# Reading a nanobody interface on an antibiotic biosynthesis monooxygenase

The target is an antibiotic biosynthesis monooxygenase from Frankiaceae, and the sequence used here may be only one domain of it.

Target sequence: MSVTVIVKFVVDPTMFGEAHRERAAEFAAVSSDGKAQGCLHHRFVAGEDHVLAVDEWESVEAFQNFFANQTEIPGLMQAAGVSAPPEVSVYQSLNSADSF

The binder is a nanobody, a single antibody domain that contacts its target mainly through three loops, CDR1, CDR2 and CDR3.

Starting binder sequence: QVQLQESGGGLVQAGGSLRLSCAASGRTFSILLMGWFRQAPGKEREFVAAIYWNRDYTYDADSVKGRFAISRDNAKNTVYLQMNSLKPEDTAVYYCAALVLNSDPGYPGVTKYWGQGTQVTVSS

Folding the sequences together gives this model.
Amino acid sequence: MSVTVIVKFVVDPTMFGEAHRERAAEFAAVSSDGKAQGCLHHRFVAGEDHVLAVDEWESVEAFQNFFANQTEIPGLMQAAGVSAPPEVSVYQSLNSADSF
Amino acid sequence: QVQLQESGGGLVQAGGSLRLSCAASGRTFSILLMGWFRQAPGKEREFVAAIYWNRDYTYDADSVKGRFAISRDNAKNTVYLQMNSLKPEDTAVYYCAALVLNSDPGYPGVTKYWGQGTQVTVSS
């Protein structure tokens, strides 16, 4: 059963956006690696003082294995201006006729 | 599902050093991050330091940068906070925290577990 994973990075979203564009190949490589390990959807969204990675993973275990074994993401986030630990949330989908 | 046991607090003079320990037990393979927070009387709990469970990537609050260092020993399921150059402003209850992934398919989520806290008192 797929899950929604939200990872919050406290960061200046303008600084993050600039790094996200400038280092697009590095972000793409990380997202490709996640996709190969069971990430079904991935996007960044910007808030006022933070950025969220909004993901769908095929299972909690797939996300856990990726999180435990990835080595490049903390350094890439630091280069994008992130200096605090990530805030991770995991959600179960609600089944409904209004979903699309 | 994860239990945290802190030790190492106490009374120390300003300029001194102290090392806190936090031993984790239970489903420790589900831990994502471990860290330390502190709470002085009448103040909100504040972040001090954090480390990834499975690698040596760390975060420090600005107020402790260069003075405190978090580390881990996964063979002992333990994280440490080395506190150097202590100041009276560091006086607080220090809490160990673990960010733990629940992989139960019926109840997926992330839960933060807390230790009981250990008192650190820095006298002038």

The structures and the binding outcomes below are all computed predictions, and none of them has been measured. Residues are numbered sequentially along each chain as shown.

## CDR3 beside the target's strands

Consider P108I, a substitution in the binder's CDR3. Relative to the starting design, the predicted affinity for the target was raised, and the variant became the working design. Pro108 had rested against the target's Val3 and Gln92, both on strands. Ile108 kept Val3 but exchanged Gln92 for Val60, on a helix, and Val90, on a strand. The likely benefit is one of matching: a greasy, branched side chain sat among three valines instead of partly against a polar glutamine. Nearby, the binder's Leu33 also picked up a contact with the target's Phe67.

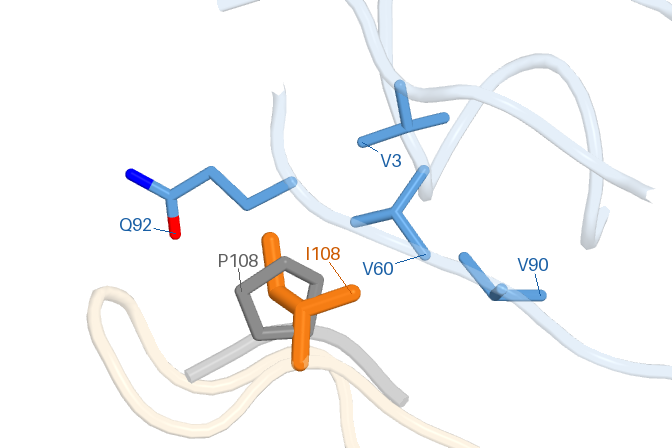
P108I in the binder's CDR3, with the target's Val3, Val60, Val90 and Gln92; the old side chain is gray, the new one orange and the target's residues blue. Dashes in these pictures mark polar contacts in a single prediction; the text counts only contacts that most of the models share.

## CDR2 over the helix and the proline loop

The next variant paired Y52F + Y59K, both in CDR2. What it produced, where the target is concerned, was far weaker predicted binding, so the working design was kept. Tyr52 had lain against the target's Phe67, Pro74 and Pro86, while Tyr59 covered Ser83, Ala84, Pro85 and Pro86. In the variant, the model could not settle on a reliable placement for either new side chain. Lysine is a plausible source of trouble, since it put a charged, flexible chain where an aromatic ring had covered a largely nonpolar patch. The two substitutions came together, though, so the loss cannot be divided between them.

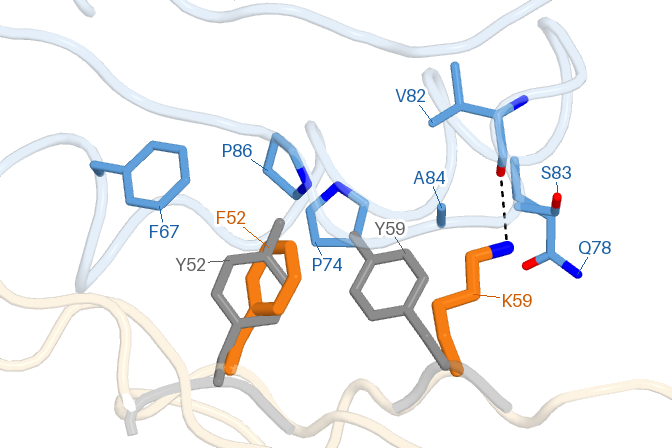
Y52F + Y59K in CDR2, with the target's Phe67, Pro74, Gln78, Val82, Ser83, Ala84 and Pro86.

Y52N + R55N stayed within CDR2. Against the working design, this variant lost heavily on predicted affinity and was not carried forward. Asn52 was left with only faint contact to Phe67 and Pro74 and none to Pro86. At position 55, the arginine had hydrogen-bonded to the backbone of the target's Gln70 and leaned on Thr71; asparagine kept the hydrogen bond and gave up the Thr71 contact. The binder's Leu32 also lost its contact with Val88. A small polar side chain is probably a poor stand-in for tyrosine beside Phe67 and two prolines, but this pair alone could not show which substitution did the damage.

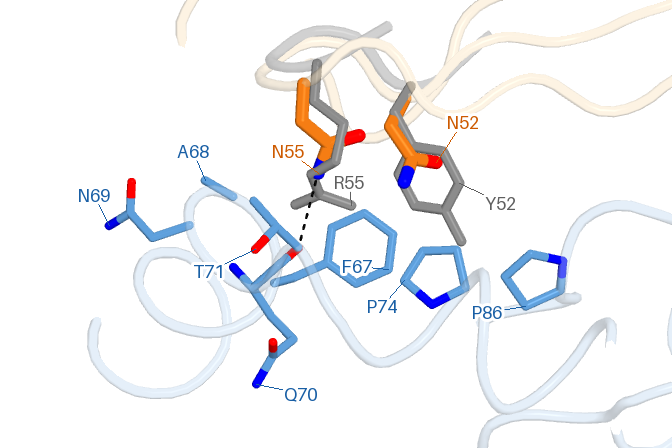
Y52N + R55N in CDR2, with the target's Phe67, Ala68, Asn69, Gln70, Thr71, Pro74 and Pro86.

## Where CDR1 and CDR2 meet the target

L33I + R55N joined a CDR1 substitution to the same asparagine at position 55. Predicted binding by this variant surpassed that of the working design, and it took over that role. Ile33 held the same two target residues as Leu33 had, Phe67 and Pro86. Asn55 again kept the hydrogen bond to the backbone of Gln70 without touching Thr71.

The surroundings shifted too. Tyr57 gave up hydrogen bonds to the backbone of Pro74 and to Gln78 in favor of one to the backbone of Thr71. Thr58 formed a hydrogen bond to Gln78 through its own backbone, and Tyr59 gained contact with Gln78. These rearrangements may have helped, but the gain belongs to the pair, not to either member. The result also points back to Y52N as the likelier culprit in the previous variant, since R55N was evidently tolerable in this company.

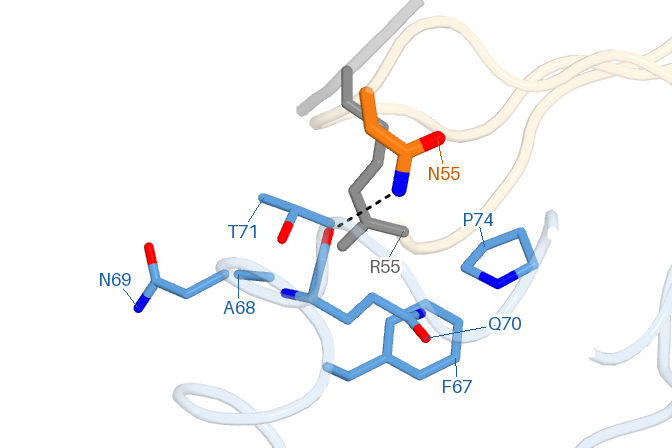
R55N, from the L33I + R55N variant, with the target's Phe67, Ala68, Asn69, Gln70, Thr71 and Pro74.

## CDR2 aromatics and their neighbors

Y52I + S103M changed CDR2 and CDR3 at once. When it was modeled, the complex with the target was destabilized, and the working design stayed in place. Ile52 kept Phe67 and Pro74 but lost Pro86. Met103 reached further than serine had, adding Glu61 and Gln64 to the existing contact with Val60. Elsewhere, Tyr57 exchanged its hydrogen bond to the backbone of Thr71 for one to Gln78, and Thr58 lost its backbone hydrogen bond to Gln78. The extra methionine contacts evidently did not make up for the other changes. Losing the aromatic ring at position 52 may be part of the reason, though the pair leaves that open.

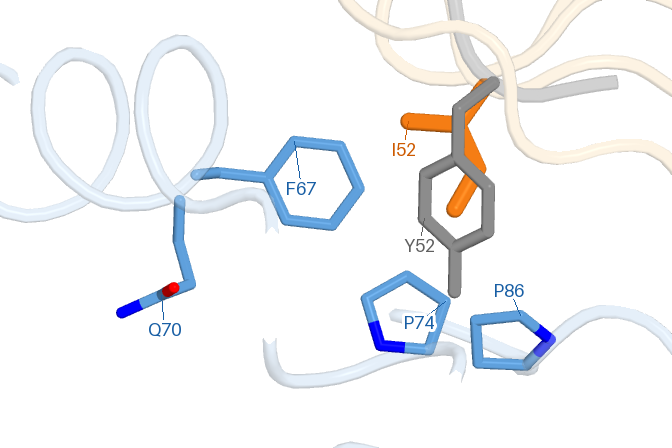
Y52I, from the Y52I + S103M variant, with the target's Phe67, Gln70, Pro74 and Pro86.

Y59S tested the neighboring CDR2 tyrosine alone. With it in place, the complex was predicted to be far less stable, and the substitution was dropped. By now Tyr59 spanned five target residues: Gln78, Ser83, Ala84, Pro85 and Pro86. Ser59 only grazed Ser83 and Pro85, and the binder's Tyr52 lost Pro86 as well. The simplest inference is size: serine is too small to cover the surface that tyrosine had covered.

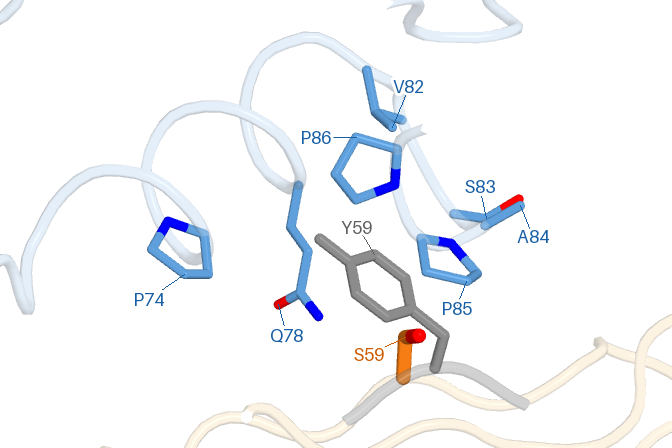
Y59S in CDR2, with the target's Pro74, Gln78, Val82, Ser83, Ala84, Pro85 and Pro86.

N54Y + Y59V placed a tyrosine at one CDR2 position and removed one at another. Relative to the working design, predicted affinity was lowered by a large margin, so nothing was carried forward. Tyr54 touched only the target's Ala68, just as Asn54 had. Val59 kept Ser83 and Ala84 but lost Gln78 and both prolines. Tyr57 moved its hydrogen bond from the backbone of Thr71 to Gln78, and Thr58 lost its own. The reduced coverage at position 59 is a reasonable suspect, but position 54 had changed too.

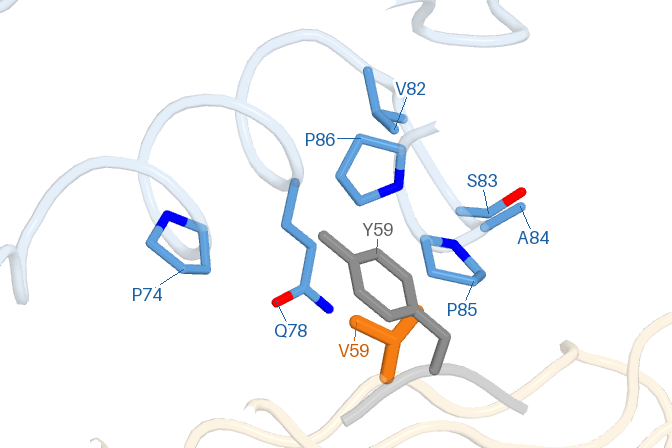
Y59V, from the N54Y + Y59V variant, with the target's Pro74, Gln78, Val82, Ser83, Ala84, Pro85 and Pro86.

## Hydrophobic side chains of CDR3 and CDR1

L101A trimmed a leucine in CDR3. What it produced was far weaker predicted binding to the target, and the working design remained. Leu101 had sat against Val60, Gln64 and Val90; Ala101 held on to Gln64 alone. The binder's Ser103 gained a hydrogen bond to Glu61, which did not rescue the prediction. Hydrogen bonds from Asn55 to the backbone of Gln70 and from Tyr57 to the backbone of Thr71 were lost as well. Alanine probably leaves too little hydrophobic bulk to fill the space beside the two valines.

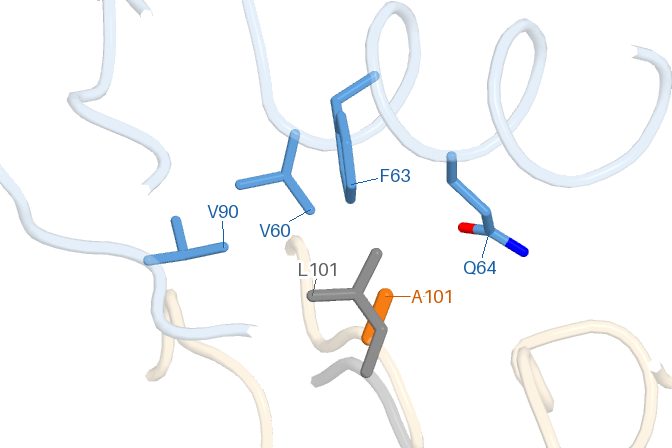
L101A in CDR3, with the target's Val60, Phe63, Gln64 and Val90.

I33A made a similar cut in CDR1. Against the working design, the variant lost by a wide margin on predicted affinity, and isoleucine was retained. Ile33 had met Phe67 and Pro86, whereas Ala33 made no lasting contact with the target. Tyr52 shifted in response, losing Pro74 while gaining Pro85 and a hydrogen bond to the backbone of Pro86. Leu32 lost Val88, and Asn55 lost its hydrogen bond to the backbone of Gln70. A methyl group seems too short to do the work of a larger aliphatic side chain here.

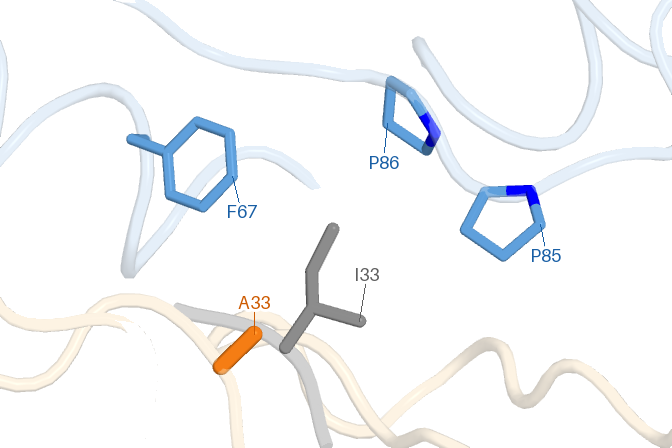
I33A in CDR1, with the target's Phe67, Pro85 and Pro86.

## CDR2 beside Ala68

N54L isolated position 54, in CDR2. Predicted binding by this variant trailed that of the working design, so asparagine stayed. Asn54 touches one target residue, Ala68, on a helix, and Leu54 touched the same one. No other contact change was recorded. The contacts therefore do not explain the loss; they show only that a more hydrophobic side chain gained no new partner here.

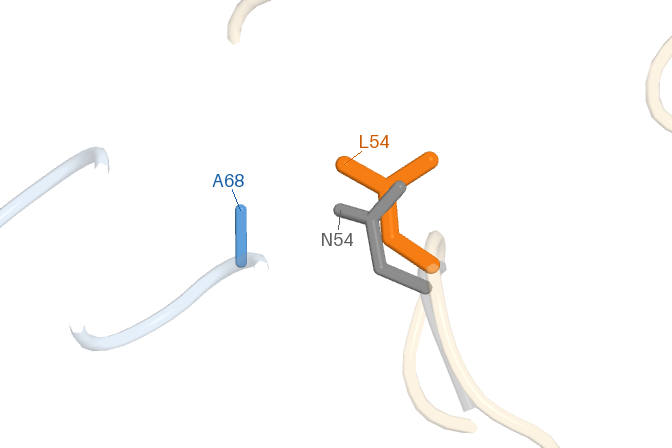
N54L in CDR2, with the target's Ala68.

## CDR1 and CDR3 around Val88

L32S + L99V altered two leucines, one in CDR1 and one in CDR3, that both touched the target's Val88. When the pair was modeled, the complex was strongly destabilized, and the working design was unchanged. Ser32 kept Phe67 but lost Val88, and Val99 made no lasting target contact at all. The effects spread: Leu101 lost Val90, Tyr59 lost Pro86, and Tyr57 lost its hydrogen bond to the backbone of Thr71. With both leucines gone, Val88 was left with less hydrophobic cover, a likely contributor to the loss. How much each substitution cost is unknown.

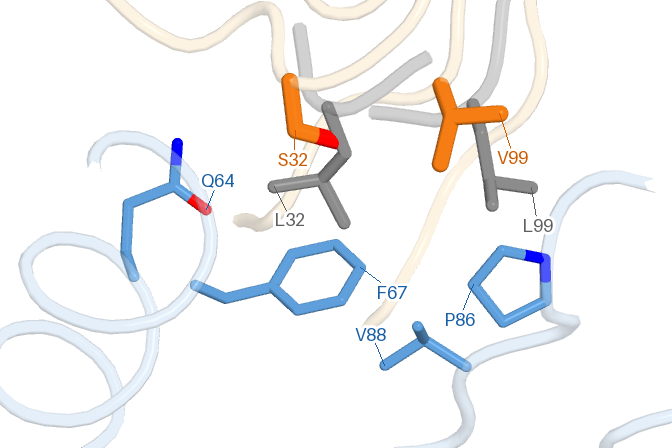
L32S + L99V in CDR1 and CDR3, with the target's Gln64, Phe67, Pro86 and Val88.

## Position 52 by itself

Y52V changed only the CDR2 tyrosine. With valine there, the complex was predicted to be far less stable than before, and the substitution was rejected. Of Phe67, Pro74 and Pro86, Val52 retained only Phe67. Neighboring contacts thinned as well: Asn54 lost Ala68, Tyr59 lost Ser83, and Ile108 lost Val3. Valine is hydrophobic, so greasiness alone is apparently not enough; the smaller side chain probably cannot span what the tyrosine ring spans.

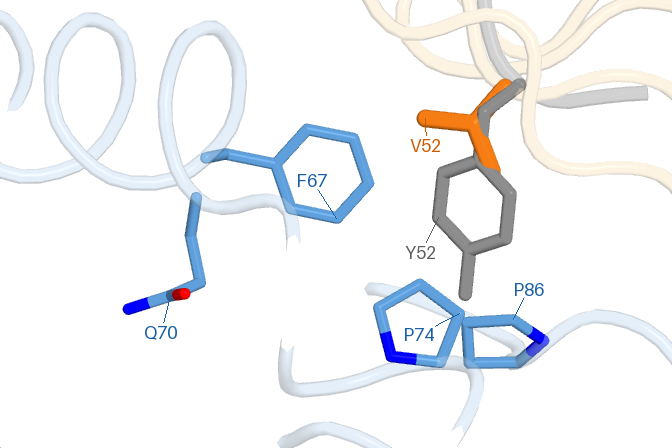
Y52V in CDR2, with the target's Phe67, Gln70, Pro74 and Pro86.

Consider Y52D next. Relative to the working design, predicted affinity was again lowered sharply, and tyrosine was kept. Asp52 only grazed Gln70 and Pro74. Tyr57 gained hydrogen bonds to Gln78 and to the backbone of Pro74 but lost the one to the backbone of Thr71, while Thr58 lost its backbone hydrogen bond to Gln78. Those gains did not offset the change. Aspartate is small and negatively charged, a poor match for a site lined by phenylalanine and proline.

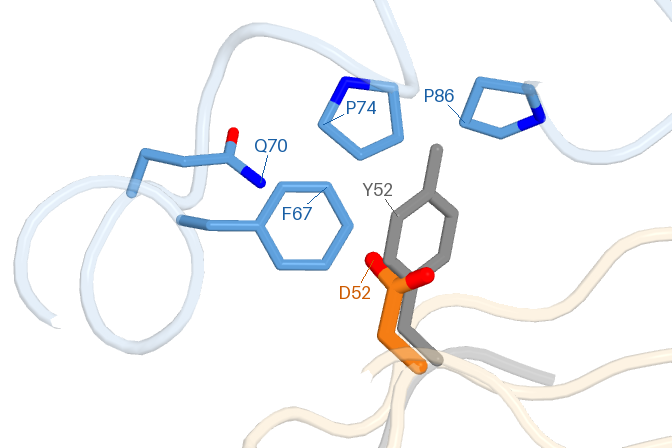
Y52D in CDR2, with the target's Phe67, Gln70, Pro74 and Pro86.

## CDR2 and CDR3 changed together

Y59F + I108L paired two conservative substitutions. What they produced was weaker predicted binding to the target, and neither was adopted. Phe59 kept Ser83, Ala84 and Pro85 but lost Gln78 and Pro86. Leu108 kept Val3, Val60 and Val90 and added Tyr91 and Gln92. Two hydrogen bonds disappeared, from Tyr57 to the backbone of Thr71 and from the backbone of Thr58 to Gln78. The narrower reach of Phe59 may have mattered, but the added contacts of Leu108 do not prove that leucine was harmless.

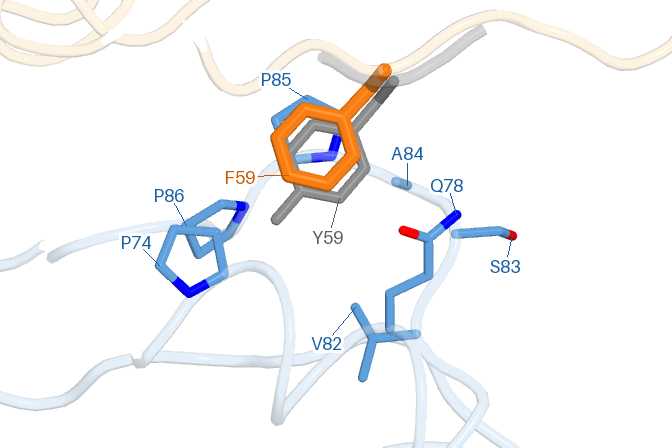
Y59F, from the Y59F + I108L variant, with the target's Pro74, Gln78, Val82, Ser83, Ala84, Pro85 and Pro86.

## The edges of CDR1 and CDR3

F29Q + G109V touched two positions at the margin of the interface. Against the working design, this variant lost on predicted affinity and was set aside. Phe29 and Gln29 alike made only slight contact with the target's Gln64, and Gly109 and Val109 were just as marginal against Val90. The recorded losses lay elsewhere: Tyr57 no longer hydrogen-bonded to the backbone of Thr71, and Ile108 no longer touched Val3. The direct contacts of the two changed residues do not explain the result.

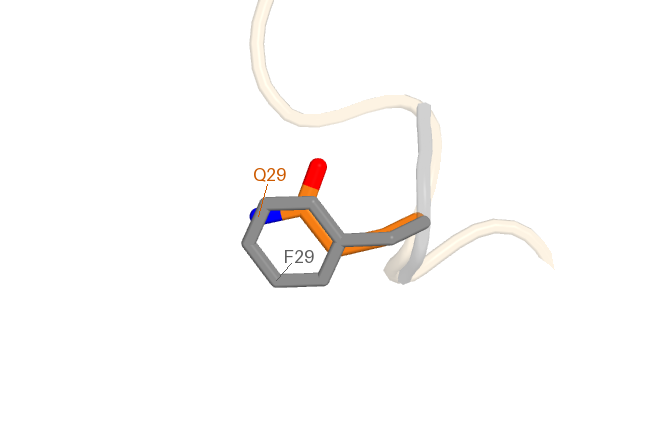
F29Q, from the F29Q + G109V variant, with no target residue close enough to be drawn.

G109S examined the CDR3 glycine alone. Predicted binding trailed that of the working design by a large margin, and glycine was retained. Ser109 lost even the slight touch on Val90, and the same two neighboring contacts vanished, Tyr57 with the Thr71 backbone and Ile108 with Val3. So small a direct loss hardly accounts for so large a drop. One possibility is that a side chain at this position disturbs the loop around it, since glycine is unusually flexible, but the contacts cannot confirm that.

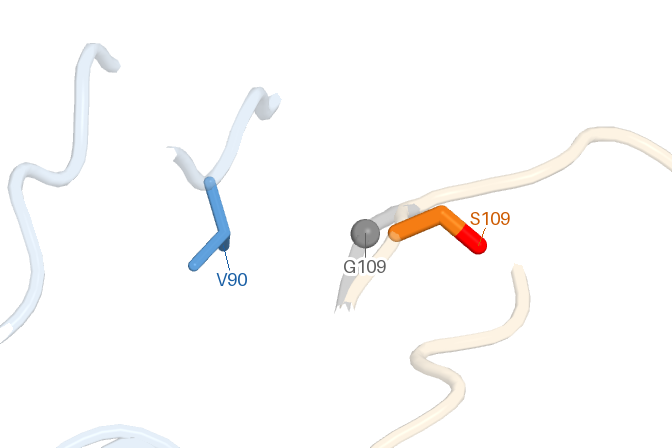
G109S in CDR3, with the target's Val90.

## Tyr57 and the return of proline

Y57F + I108P removed a hydroxyl in CDR2 and restored the original proline in CDR3. When the two were modeled together, the complex was destabilized, and the working design held. Phe57 kept Pro74 and Gly75 and added Gln78, but without a hydroxyl it could not make tyrosine's hydrogen bond to the backbone of Thr71. Pro108 kept Val3 and Val60 while trading Val90 for Gln92. Both changes offer a plausible reason for the loss, and the variant cannot separate them. The proline result does at least agree with the earlier benefit of P108I.

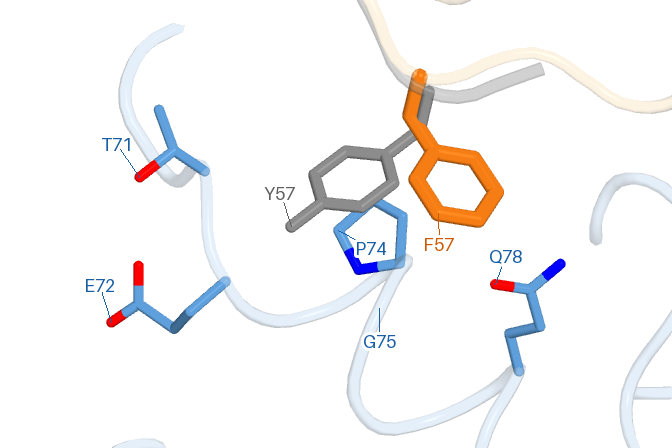
Y57F, from the Y57F + I108P variant, with the target's Thr71, Glu72, Pro74, Gly75 and Gln78.

## Positions 52 and 59 revisited

Y52L offered a larger aliphatic side chain than valine. With leucine in place, the complex was predicted to be less stable, and tyrosine stayed. Leu52 kept Pro74 but lost Phe67 and Pro86. Tyr57 moved its hydrogen bond from the Thr71 backbone to Gln78, Thr58 lost its backbone hydrogen bond to Gln78, and Tyr59 lost contact with that same glutamine. The loss was plain but smaller than with valine or aspartate. Even a fairly bulky aliphatic chain, it seems, does not replace the aromatic ring.

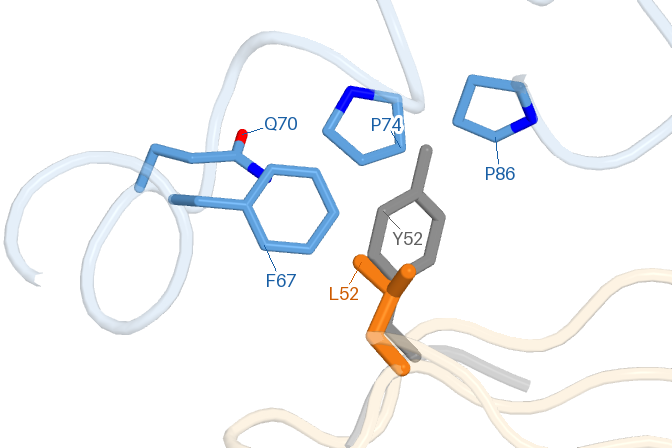
Y52L in CDR2, with the target's Phe67, Gln70, Pro74 and Pro86.

Y59V returned without the change at position 54. Relative to the working design, predicted affinity was lowered greatly, so the substitution was not kept. Val59 touched only Ala84, losing Gln78, Ser83, Pro85 and Pro86, and Thr58 lost its backbone hydrogen bond to Gln78. On its own, then, this substitution was enough for a large predicted loss, probably because valine is too small to cover the loop. That makes it a sufficient explanation for the earlier N54Y + Y59V result, though tyrosine at position 54 remains untested alone.

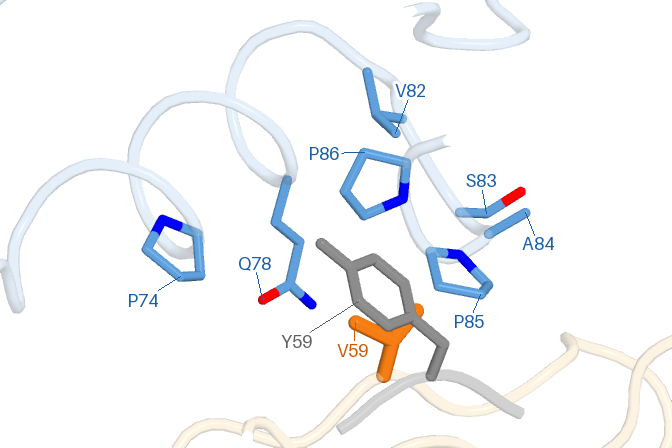
Y59V in CDR2, with the target's Pro74, Gln78, Val82, Ser83, Ala84, Pro85 and Pro86.

## The final design

The best design overall carried P108I + L33I + R55N. Its predicted binding was far better than that of the starting nanobody.

Final binder sequence: QVQLQESGGGLVQAGGSLRLSCAASGRTFSILIMGWFRQAPGKEREFVAAIYWNNDYTYDADSVKGRFAISRDNAKNTVYLQMNSLKPEDTAVYYCAALVLNSDPGYIGVTKYWGQGTQVTVSS

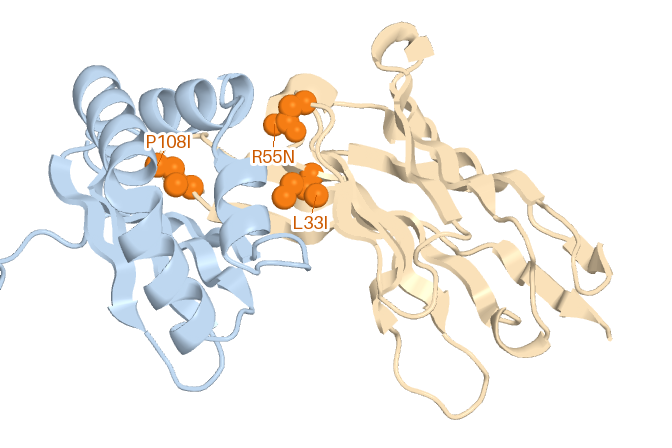
The whole final complex, with the target in pale blue, the binder in pale orange and the side chains that differ from the start as orange spheres.

## What this target wants from a binder

The predictions favor broad aromatic cover from CDR2. Position 52 wants tyrosine against Phe67, Pro74 and Pro86: valine, leucine and aspartate each lost when tried alone, and asparagine, isoleucine and phenylalanine lost in combinations. Position 59 also wants tyrosine, spread over Gln78 and the loop from Ser83 to Pro86. Serine and valine each failed there alone; phenylalanine and lysine were tried only alongside other changes. Tyr57 is worth keeping for its hydrogen bond to the target's backbone, although its one replacement was never isolated.

CDR1 and CDR3 should supply aliphatic bulk. Position 33 favors isoleucine or leucine over alanine, and position 101 favors leucine over alanine. Leu32 and Leu99 look valuable around Val88, but they were changed only as a pair. At position 108, isoleucine suits the surrounding valines better than proline does, while leucine remains unresolved.

Position 55 can be asparagine, which keeps the hydrogen bond to the Gln70 backbone, though its own share of the improvement is unknown. Position 54 is better left as asparagine than made leucine, and position 109 is better left as glycine than made serine, even though the contacts explain neither preference well.

The main things to avoid are small or charged side chains in place of the CDR2 tyrosines, and trimming the hydrophobic residues that face the target's valines, Phe67 and prolines. New contacts are not a reliable guide by themselves: several variants gained some and were still predicted to bind less well.